Mutating a minibinder against an Exiguobacterium DUF218 protein

The target is a DUF218 domain-containing protein from Exiguobacterium.

Target sequence: MRKNATGTYRFVIILGAKVNGTRPSRALRHRIDVAAAYAKAHPHVELIATGGQGPDEGMAEARVIERELMAQGIDATRIHVEATSTSTIENFEHSRLFWDGASGVTIVTNDFHVPRARLIARLYFQLKSDALYAPTPPLAKGRYLIREVLAYVKLLGRYVFMKEKN

Starting binder: LSRRDHRAIVESLKEPVAIMAKNNGLSPQAVVQMLRDANAAAGHSGSVKRQIESALDDVERGFQ

Here is the predicted structure of the unmutated complex.
């Protein structure tokens, strides 16, 4: 059963998504909106915006997230920025200075991506998590399944290979 | 893989398999088979592939 986070963890990690010019894509807007609503409902949480600048983007994804959270009234002192990552693994790795030592984190991403993000946190970082599920456009579902299957195989292969080398 | 690492993979895959199946109107077994096929076609070593296949067998068993 899918269940949104309930305020358990101090840190909320917002995974980056495409920026069109300097404006969030629809997917990123949904992540920002659910994160902002959650932060308003849970004053103790701190937000970690993640994501660097892709080749077709006018600014770093984390900076767009930061700007939009502040525009929705979230105090800047509650927002941390990780603006160098280019993958979900790097979103966690490069933001570690903010969440290191935490008992767990809340992950904000599109609903179809939540299980994969949580798998990365668990396997690669031994990091407990719950999630906020941002809506995903339904038109992409079929091609989305194939992409997710391939992404899981890639992540598992990397993980197993890493464990064999050590 | 250690037994601990194998178990971590199996436990980590249960939710993703269930969600992919539900969202796409497929059985969990069908999703596991898609993962098997993708693993077989992947560029990983034979050893890596065999370990993933073993984990996928245990994942599928957990849905029986």
């Amino acid at each position: 059963m899918r269940k949104n986070a309930t305020g358990t963890y101090r840190f909320v990690i917002i995974l980056g998504a495409k920026v069109n010019g300097t404006r969030p894509s629809r997917a990123l807007r949904h992540r920002i909106d659910v994160a902002a609503a959650y932060a308003k409902a849970h004053p103790h949480v701190e937000l970690i915006a993640t994501g660097g600048q892709g080749p077709d983007e006018g600014m770093a994804e984390a900076r767009v997230i930061e700007r939009e959270l502040m525009a929705q009234g979230i105090d800047a002192t509650r927002i941390h920025v990780e603006a160098t990552s280019t993958s979900t693994i790097e979103n966690f790795e490069h933001s570690r200075l903010f969440w290191d030592g935490a008992s767990g984190v809340t992950i904000v991403t599109n609903d179809f991506h939540v299980p994969r993000a949580r798998l990365i946190a668990r396997l690669y970082f031994q990091l407990k998590s719950d999630a906020l599920y941002a809506p995903t456009p339904p038109l992409a579902k079929g091609r989305y399944l194939i992409r997710e299957v391939l992404a899981y195989v890639k992540l598992l292969g990397r993980y197993v290979f890493m464990k064999e080398k050590n | 893989l250690s037994r601990r690492d194998h178990r971590a993979i199996v436990e980590s895959l249960k939710e993703p398999v269930a969600i992919m199946a539900k969202n796409n109107g497929l059985s969990p077994q069908a999703v596991v088979q898609m993962l098997r096929d993708a693993n077989a076609a992947a560029g990983h070593s034979g050893s890596v592939k065999r370990q993933i296949e073993s984990a996928l067998d245990d994942v599928e068993r957990g849905f029986q």

All structures and binding effects described here were computed, not measured.

The predicted effect of V48L+Q51P on target engagement was a reduction relative to the starting design. In the binder's third helix, Val48 had packed against the target's Gly157, Val160 and Phe161, and Gln51 had hydrogen-bonded to its Glu164. Leu48 no longer touched Gly157, Pro51 could not make that bond, and the binder's His44 and Ser47 lost their hydrogen bonds too. Proline may have distorted the helix, though neither edit was tested alone. The start remained the current lead.

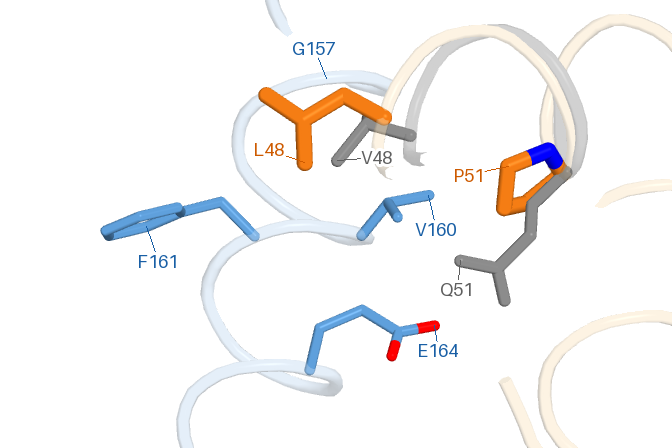
V48L+Q51P near target Gly157, Val160, Phe161 and Glu164, with old side chains gray, new ones orange and target residues blue. Dashes in these pictures mark polar contacts in a single prediction; only those that persist from model to model count as bonds in the text.

Against the current lead, N23Q+G62A was predicted to leave binding about the same. Asn23, in the binder's first helix, had only grazed the target's Lys141, whereas the longer glutamine formed a backbone hydrogen bond with it, to no evident benefit. Position 62, in the third helix, had no stable contact either way. Neither edit was kept.

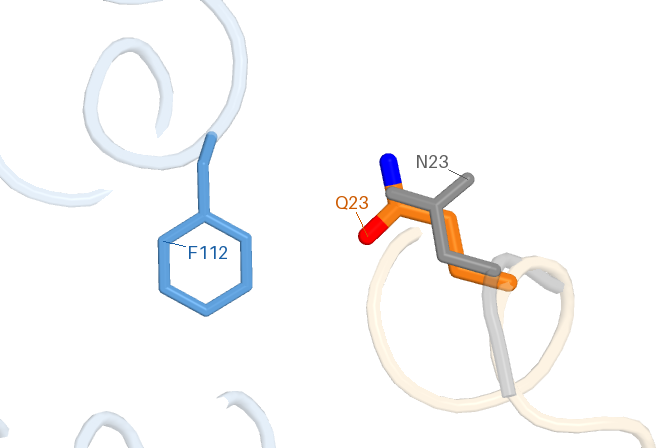
N23Q shown with the target's Phe112.

The L35K+N39I mutant was expected to bind far less tightly than the current lead and was discarded. In the binder's second helix, Leu35 had rested on the target's Val149 and Asn39 on its Val153. The mutant could not be placed reliably on the target, so its contacts were unknown. Putting a charged lysine against a hydrophobic surface is a plausible cause, but the isoleucine may have contributed.

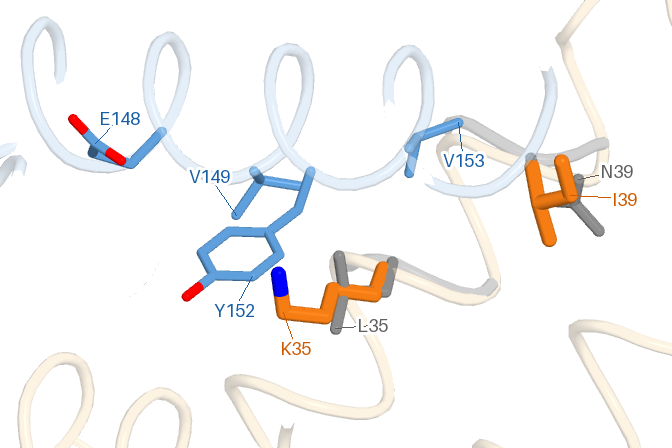
L35K+N39I near the target's Glu148, Val149, Tyr152 and Val153.

Binding under M20I was predicted to be preserved. Met20, in the binder's first helix, had spanned the target's Leu145 and Tyr152, while the shorter, branched isoleucine touched only Tyr152. Retaining some hydrophobic packing was apparently enough. With nothing gained, methionine stayed.

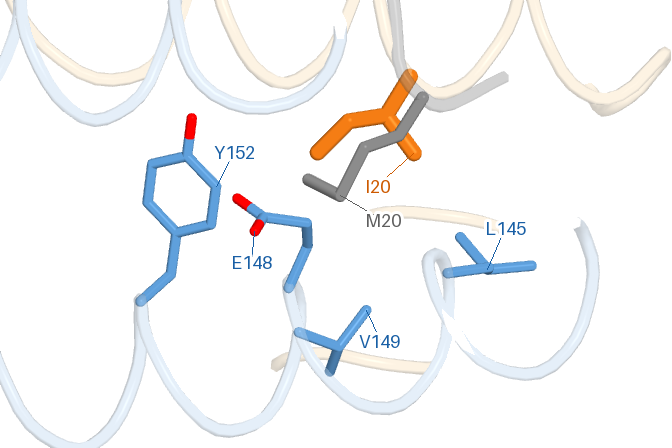
M20I among the target's Leu145, Glu148, Val149 and Tyr152.

As a result of I9Y+N39Y, much of the predicted affinity was lost, and the pair was dropped. The binder's Ile9, in the first helix, had packed on the target's Tyr159, and Asn39 on its Val153. No trustworthy bound arrangement emerged with the tyrosines. One or both rings may have been too bulky for the space available.

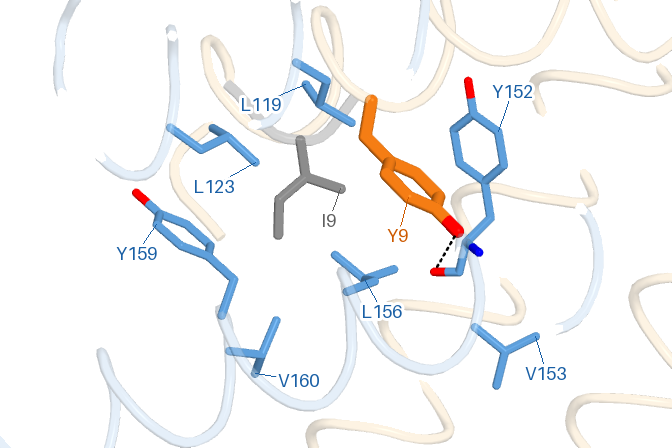
I9Y with surrounding target residues, including Leu123, Leu156 and Tyr159.

For S12G+S47R, the computed binding outlook was positive, and this mutant became the current lead. Ser12, in the binder's first helix, had packed on the target's Leu119 and Leu123, whereas glycine only brushed Leu119 and Arg122. In the third helix, Arg47 replaced serine's hydrogen bond to the target's Glu164 with packing and a salt bridge.

The first helix also rearranged its contacts: Asp5 gained packing on the target's Tyr159 and Ile9 on its Leu156, while Leu13 left the target's Leu119 and Glu15 lost a salt bridge to its Arg118. This mutant alone could not show which edit had helped.

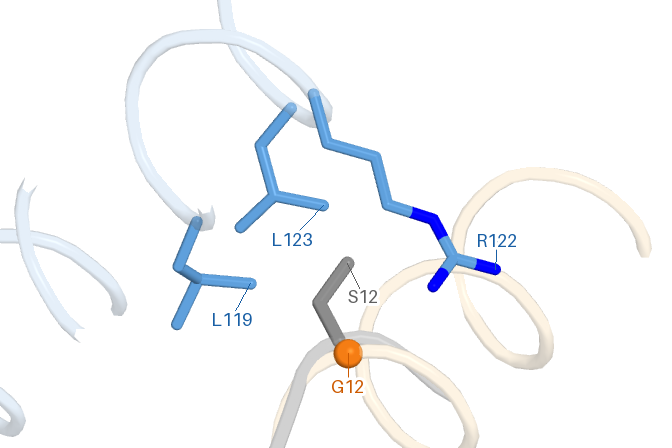
S12G facing the target's Leu119, Arg122 and Leu123.

The modelled effect of G12S+N23Q was weaker engagement than the current lead, so glycine stayed. The restored Ser12 packed on the target's Leu119 and Leu123 again and the binder's Leu13 regained Leu119, but Asp5 and Ile9 gave up their newly acquired packing. Gln23, where asparagine had made no lasting contact, merely skimmed the target's Arg2. Since N23Q had looked harmless in an earlier pair, suspicion fell on the serine.

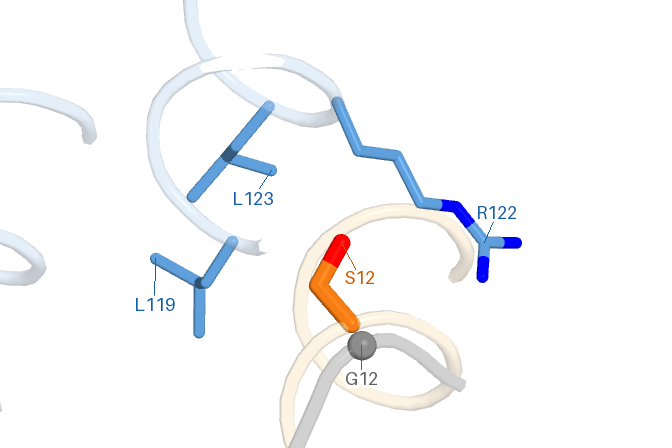
G12S facing the target's Leu119, Arg122 and Leu123.

Compared with the current lead, M34E+V48N was predicted to make a far poorer binder and was rejected. Met34, in the binder's second helix, had covered the target's Leu145 and Val149, but glutamate kept only Val149. Asn48 kept only the target's Val160, losing Gly157 and Phe161. New packing by the binder's Asn23 on target Phe112 and Ile52 on target Val160 did not compensate. Both edits put polar groups on hydrophobic surface, where shedding water is costly, so either could have been responsible.

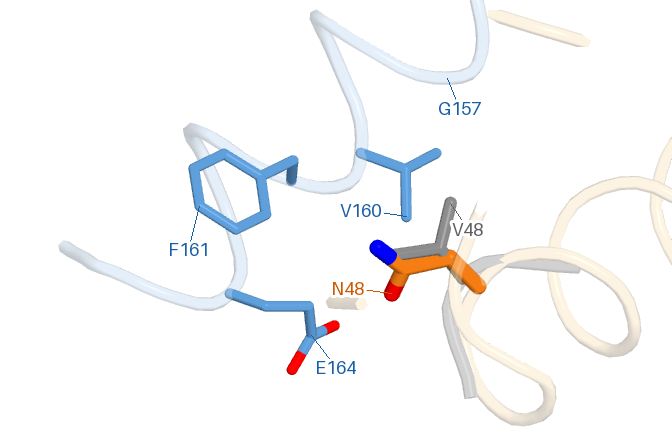
V48N near the target's Gly157, Val160, Phe161 and Glu164.

The N39L mutant was expected to bind about as well as the current lead and was not adopted. Leucine packed on the target's Val153 just as asparagine had. The binder's Ile52 gained the target's Val160, while Ala38 lost Val153. Position 39 thus seemed not to need a polar side chain. That made L35K and I9Y more suspect in the earlier pairs, although leucine's fit does not guarantee room for isoleucine or tyrosine.

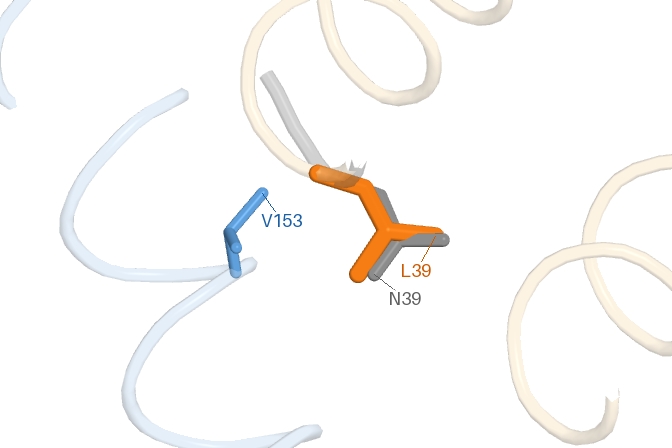
N39L beside the target's Val153.

Under N23Q alone, predicted binding was essentially unchanged, and asparagine stayed. The binder's position 23 went from no stable contact to a backbone hydrogen bond with the target's Lys141, perhaps too exposed to water to be worth much. This result pointed to the serine as the cause of the loss with G12S+N23Q.

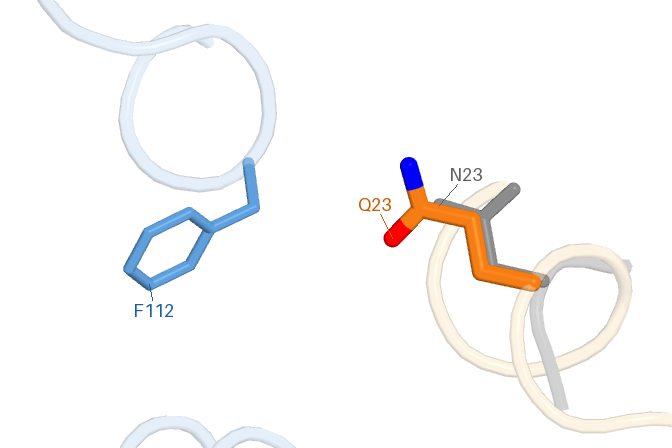
N23Q shown with the target's Phe112.

With R47S, predicted affinity was neither gained nor lost, and the current lead kept arginine. The binder's salt bridge and packing with the target's Glu164 reverted to a hydrogen bond at no clear cost. The gain from S12G+S47R therefore appeared to come from Gly12. Glycine is usually unfavorable in a helix, but having no side chain may have let this one settle better against the target.

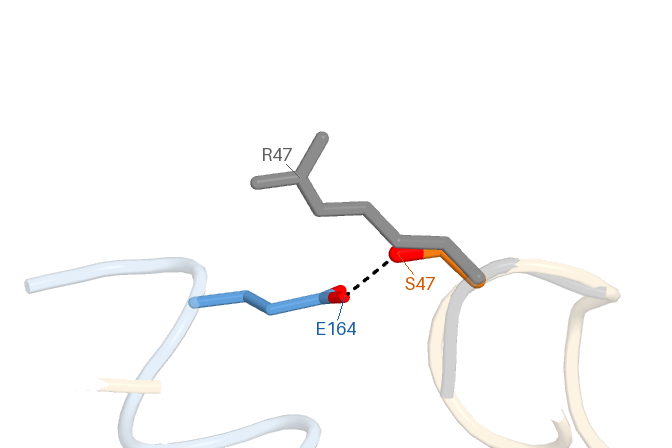
R47S beside the target's Glu164.

The computed outlook for A8W+R47E was neutral, and neither edit was carried forward. Ala8, in the binder's first helix, had scarcely reached the target's Arg122 and Leu123, while tryptophan packed on Leu123 and Gln126. Glu47 still packed on the target's Glu164 but now put like charges together. The binder's Arg4 also came near the target's Lys163, another like-charge pair, and Ile19 lost the target's Pro115. Gains and penalties may have cancelled, or all may have been small.

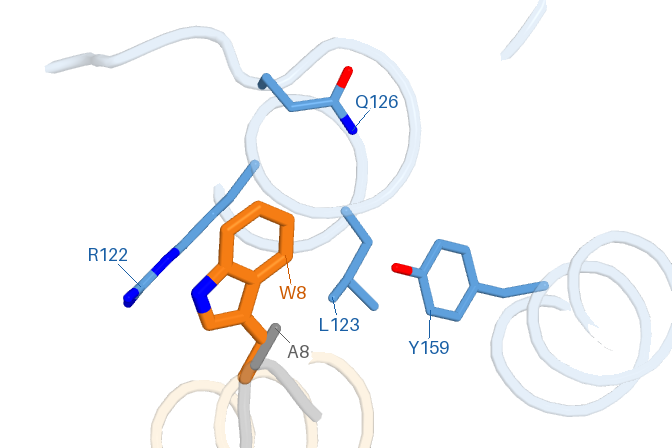
A8W near the target's Arg122, Leu123, Gln126 and Tyr159.

The predicted effect of R3E+K22G on engagement was negligible, and the current lead stood. Both positions lie in the binder's first helix, and neither held a contact with the target before or after. That probably explains why reversing one charge and removing another mattered so little.

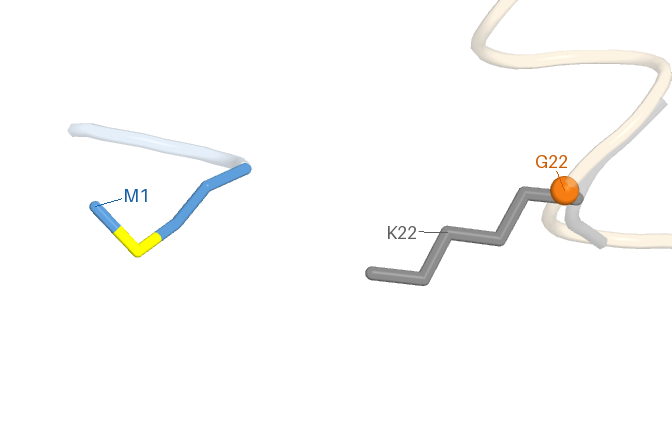
K22G shown with the target's Met1.

Against the current lead, E11Y was predicted to leave binding about where it was. Glu11, in the binder's first helix, had only a glancing contact with the target's Arg122, and tyrosine did no more. An aromatic ring can stack on arginine, but no such packing developed, and the edit was set aside.

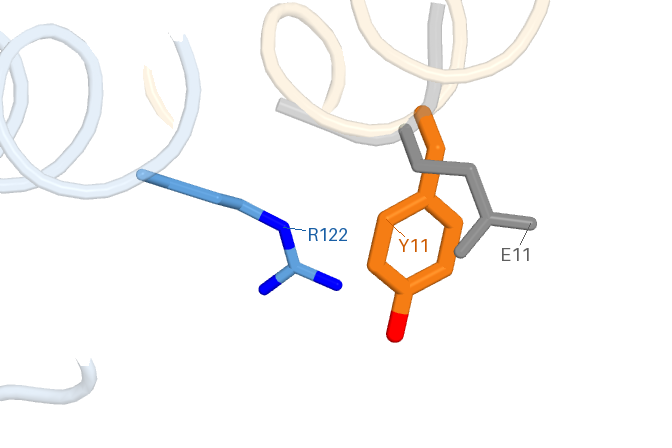
E11Y beside the target's Arg122.

The K22S+H44S mutant was expected to bind about as tightly as the current lead and was not kept. The binder's position 22 stayed out of contact. His44, in the loop between the second and third helices, had lain against the target's Gly157, and the smaller serine lost that contact, suggesting it contributed little.

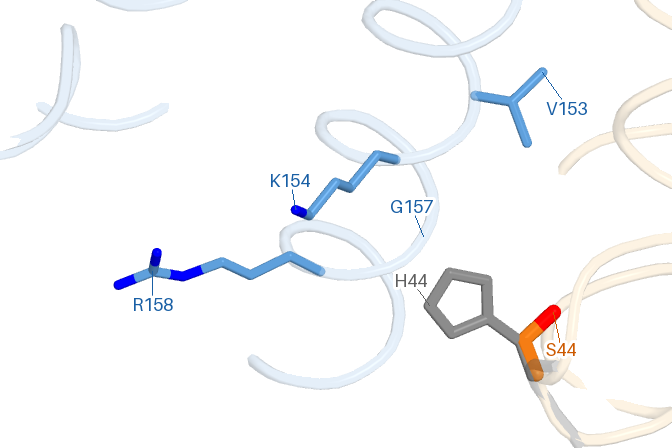
H44S near the target's Val153, Lys154, Gly157 and Arg158.

Binding under N24L was predicted to hold steady, so asparagine remained. At the end of the binder's first helix, both side chains packed on the target's Leu145. Leucine is the more natural partner for it, but the binder's Met20 lost Leu145 and Asp5 lost its packing on the target's Tyr159, possibly offsetting any benefit.

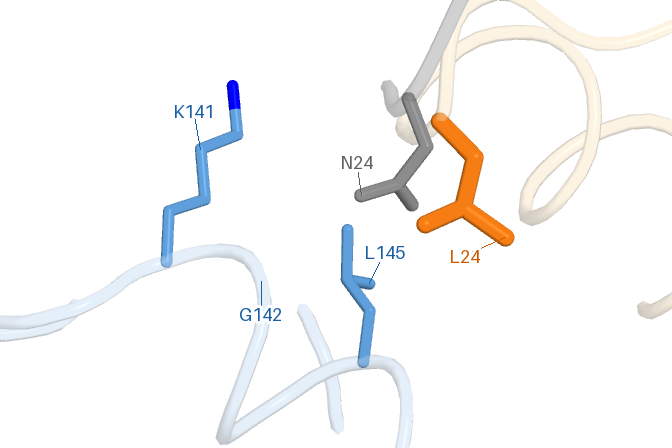
N24L near the target's Lys141, Gly142 and Leu145.

As a result of E11L+K22R, predicted affinity hardly moved, and the current lead was retained. Leu11 lost glutamate's faint contact with the target's Arg122, while Arg22, unlike lysine, just reached the target's Met1. Both binder positions again behaved as though they were peripheral.

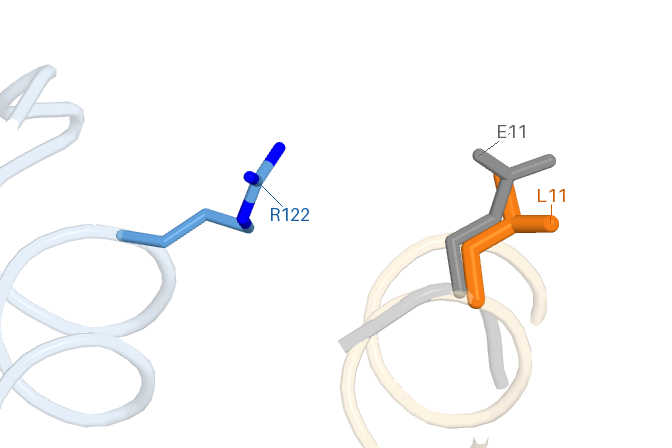
E11L beside the target's Arg122.

For I9A+L26F, the computed outlook was strongly negative, and both edits were dropped. In the current lead, the binder's Ile9 packed among the target's Leu123, Leu156 and Tyr159, all of which alanine hardly reached. Phe26, in the loop after the first helix, packed on the target's Leu145, which leucine had only brushed, and the binder's Val48 lost the target's Phe161. A hydrophobic gap at position 9 was the likeliest explanation, though the phenylalanine could not be ruled out.

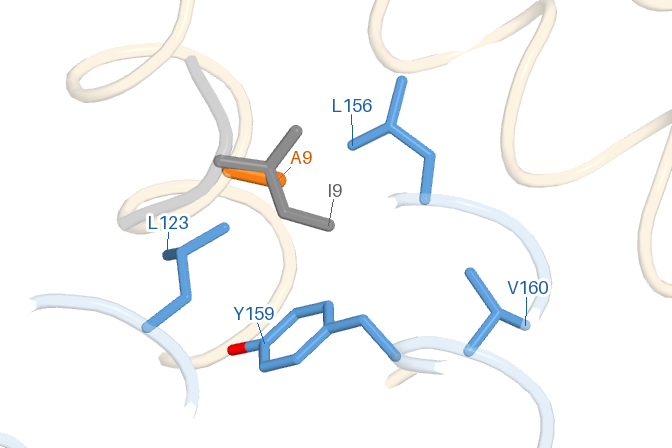
I9A among the target's Leu123, Leu156, Tyr159 and Val160.

The predicted effect of P16F on target engagement was a large improvement, making this mutant the current lead. Pro16, in the middle of the binder's first helix, had packed on the target's Pro115 and Tyr152. Phenylalanine kept both and extended to Glu148 and Val149. The binder's Gly12 gained a backbone hydrogen bond to Tyr152, and Leu1 and Ala8 gained packing on the target's Tyr159 and Arg122, respectively. Meanwhile the binder's Asp5 lost its packing and salt bridge with target Lys163, and Ile9 left Tyr159.

The ring probably filled space between target helices that proline had left empty. Removing proline also restores a backbone NH, which may have made the binder's helix more regular.

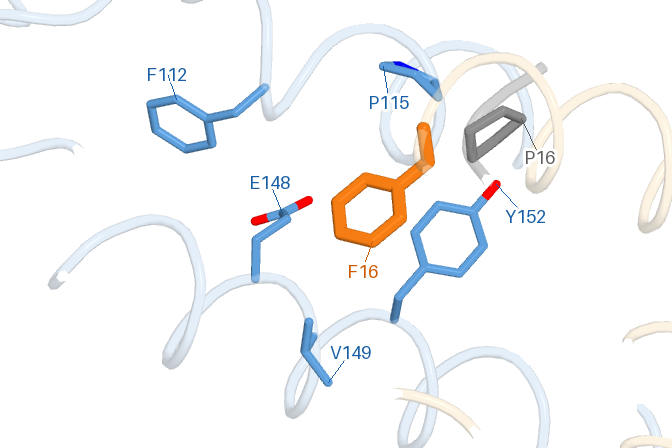
P16F among the target's Phe112, Pro115, Glu148, Val149 and Tyr152.

The best design overall was S12G+P16F+S47R, predicted to bind far better than the start, with a confidently modelled interface.

Final binder: LSRRDHRAIVEGLKEFVAIMAKNNGLSPQAVVQMLRDANAAAGHSGRVKRQIESALDDVERGFQ

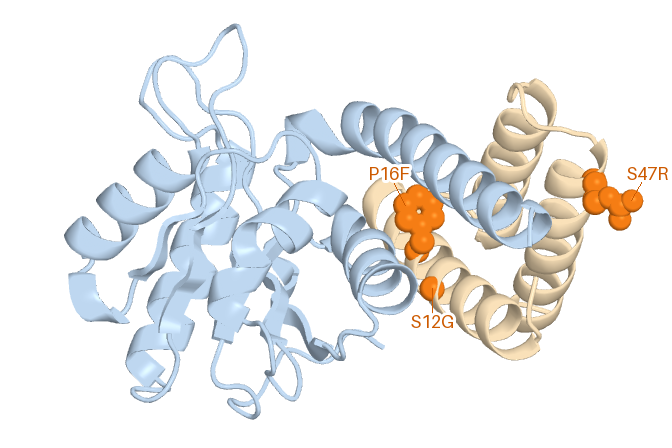
The whole final complex, with the target pale blue, the binder pale orange and side chains that differ from the start as orange spheres.

For this target, the predictions favor close hydrophobic packing along the helical face running from Leu145 to Phe161 and the neighboring Pro115, Leu119 and Leu123. The clearest preferences are in the binder's first helix: phenylalanine rather than proline at position 16, reaching the target's Val149 and Tyr152, and glycine rather than serine at position 12, whose backbone can hydrogen-bond to Tyr152.

The predictions also favor a medium-sized aliphatic side chain at binder position 9 near the target's Leu156, methionine and leucine at 34 and 35 over its Val149, and valine at 48 against its Gly157, Val160 and Phe161, with Gln51 bonding to its Glu164. That evidence came from paired edits and is less certain. With the same caveat, avoid alanine or tyrosine at 9, charges at 34 or 35, asparagine or leucine at 48, and proline at 51.

Binder positions 3, 8, 11, 20, 22, 23, 24, 39, 44, 47 and 62 tolerated the changes in the neutral mutants. An added hydrogen bond at 23 or salt bridge at 47 brought no clear predicted gain, so the fit of the hydrophobic contacts deserves attention first.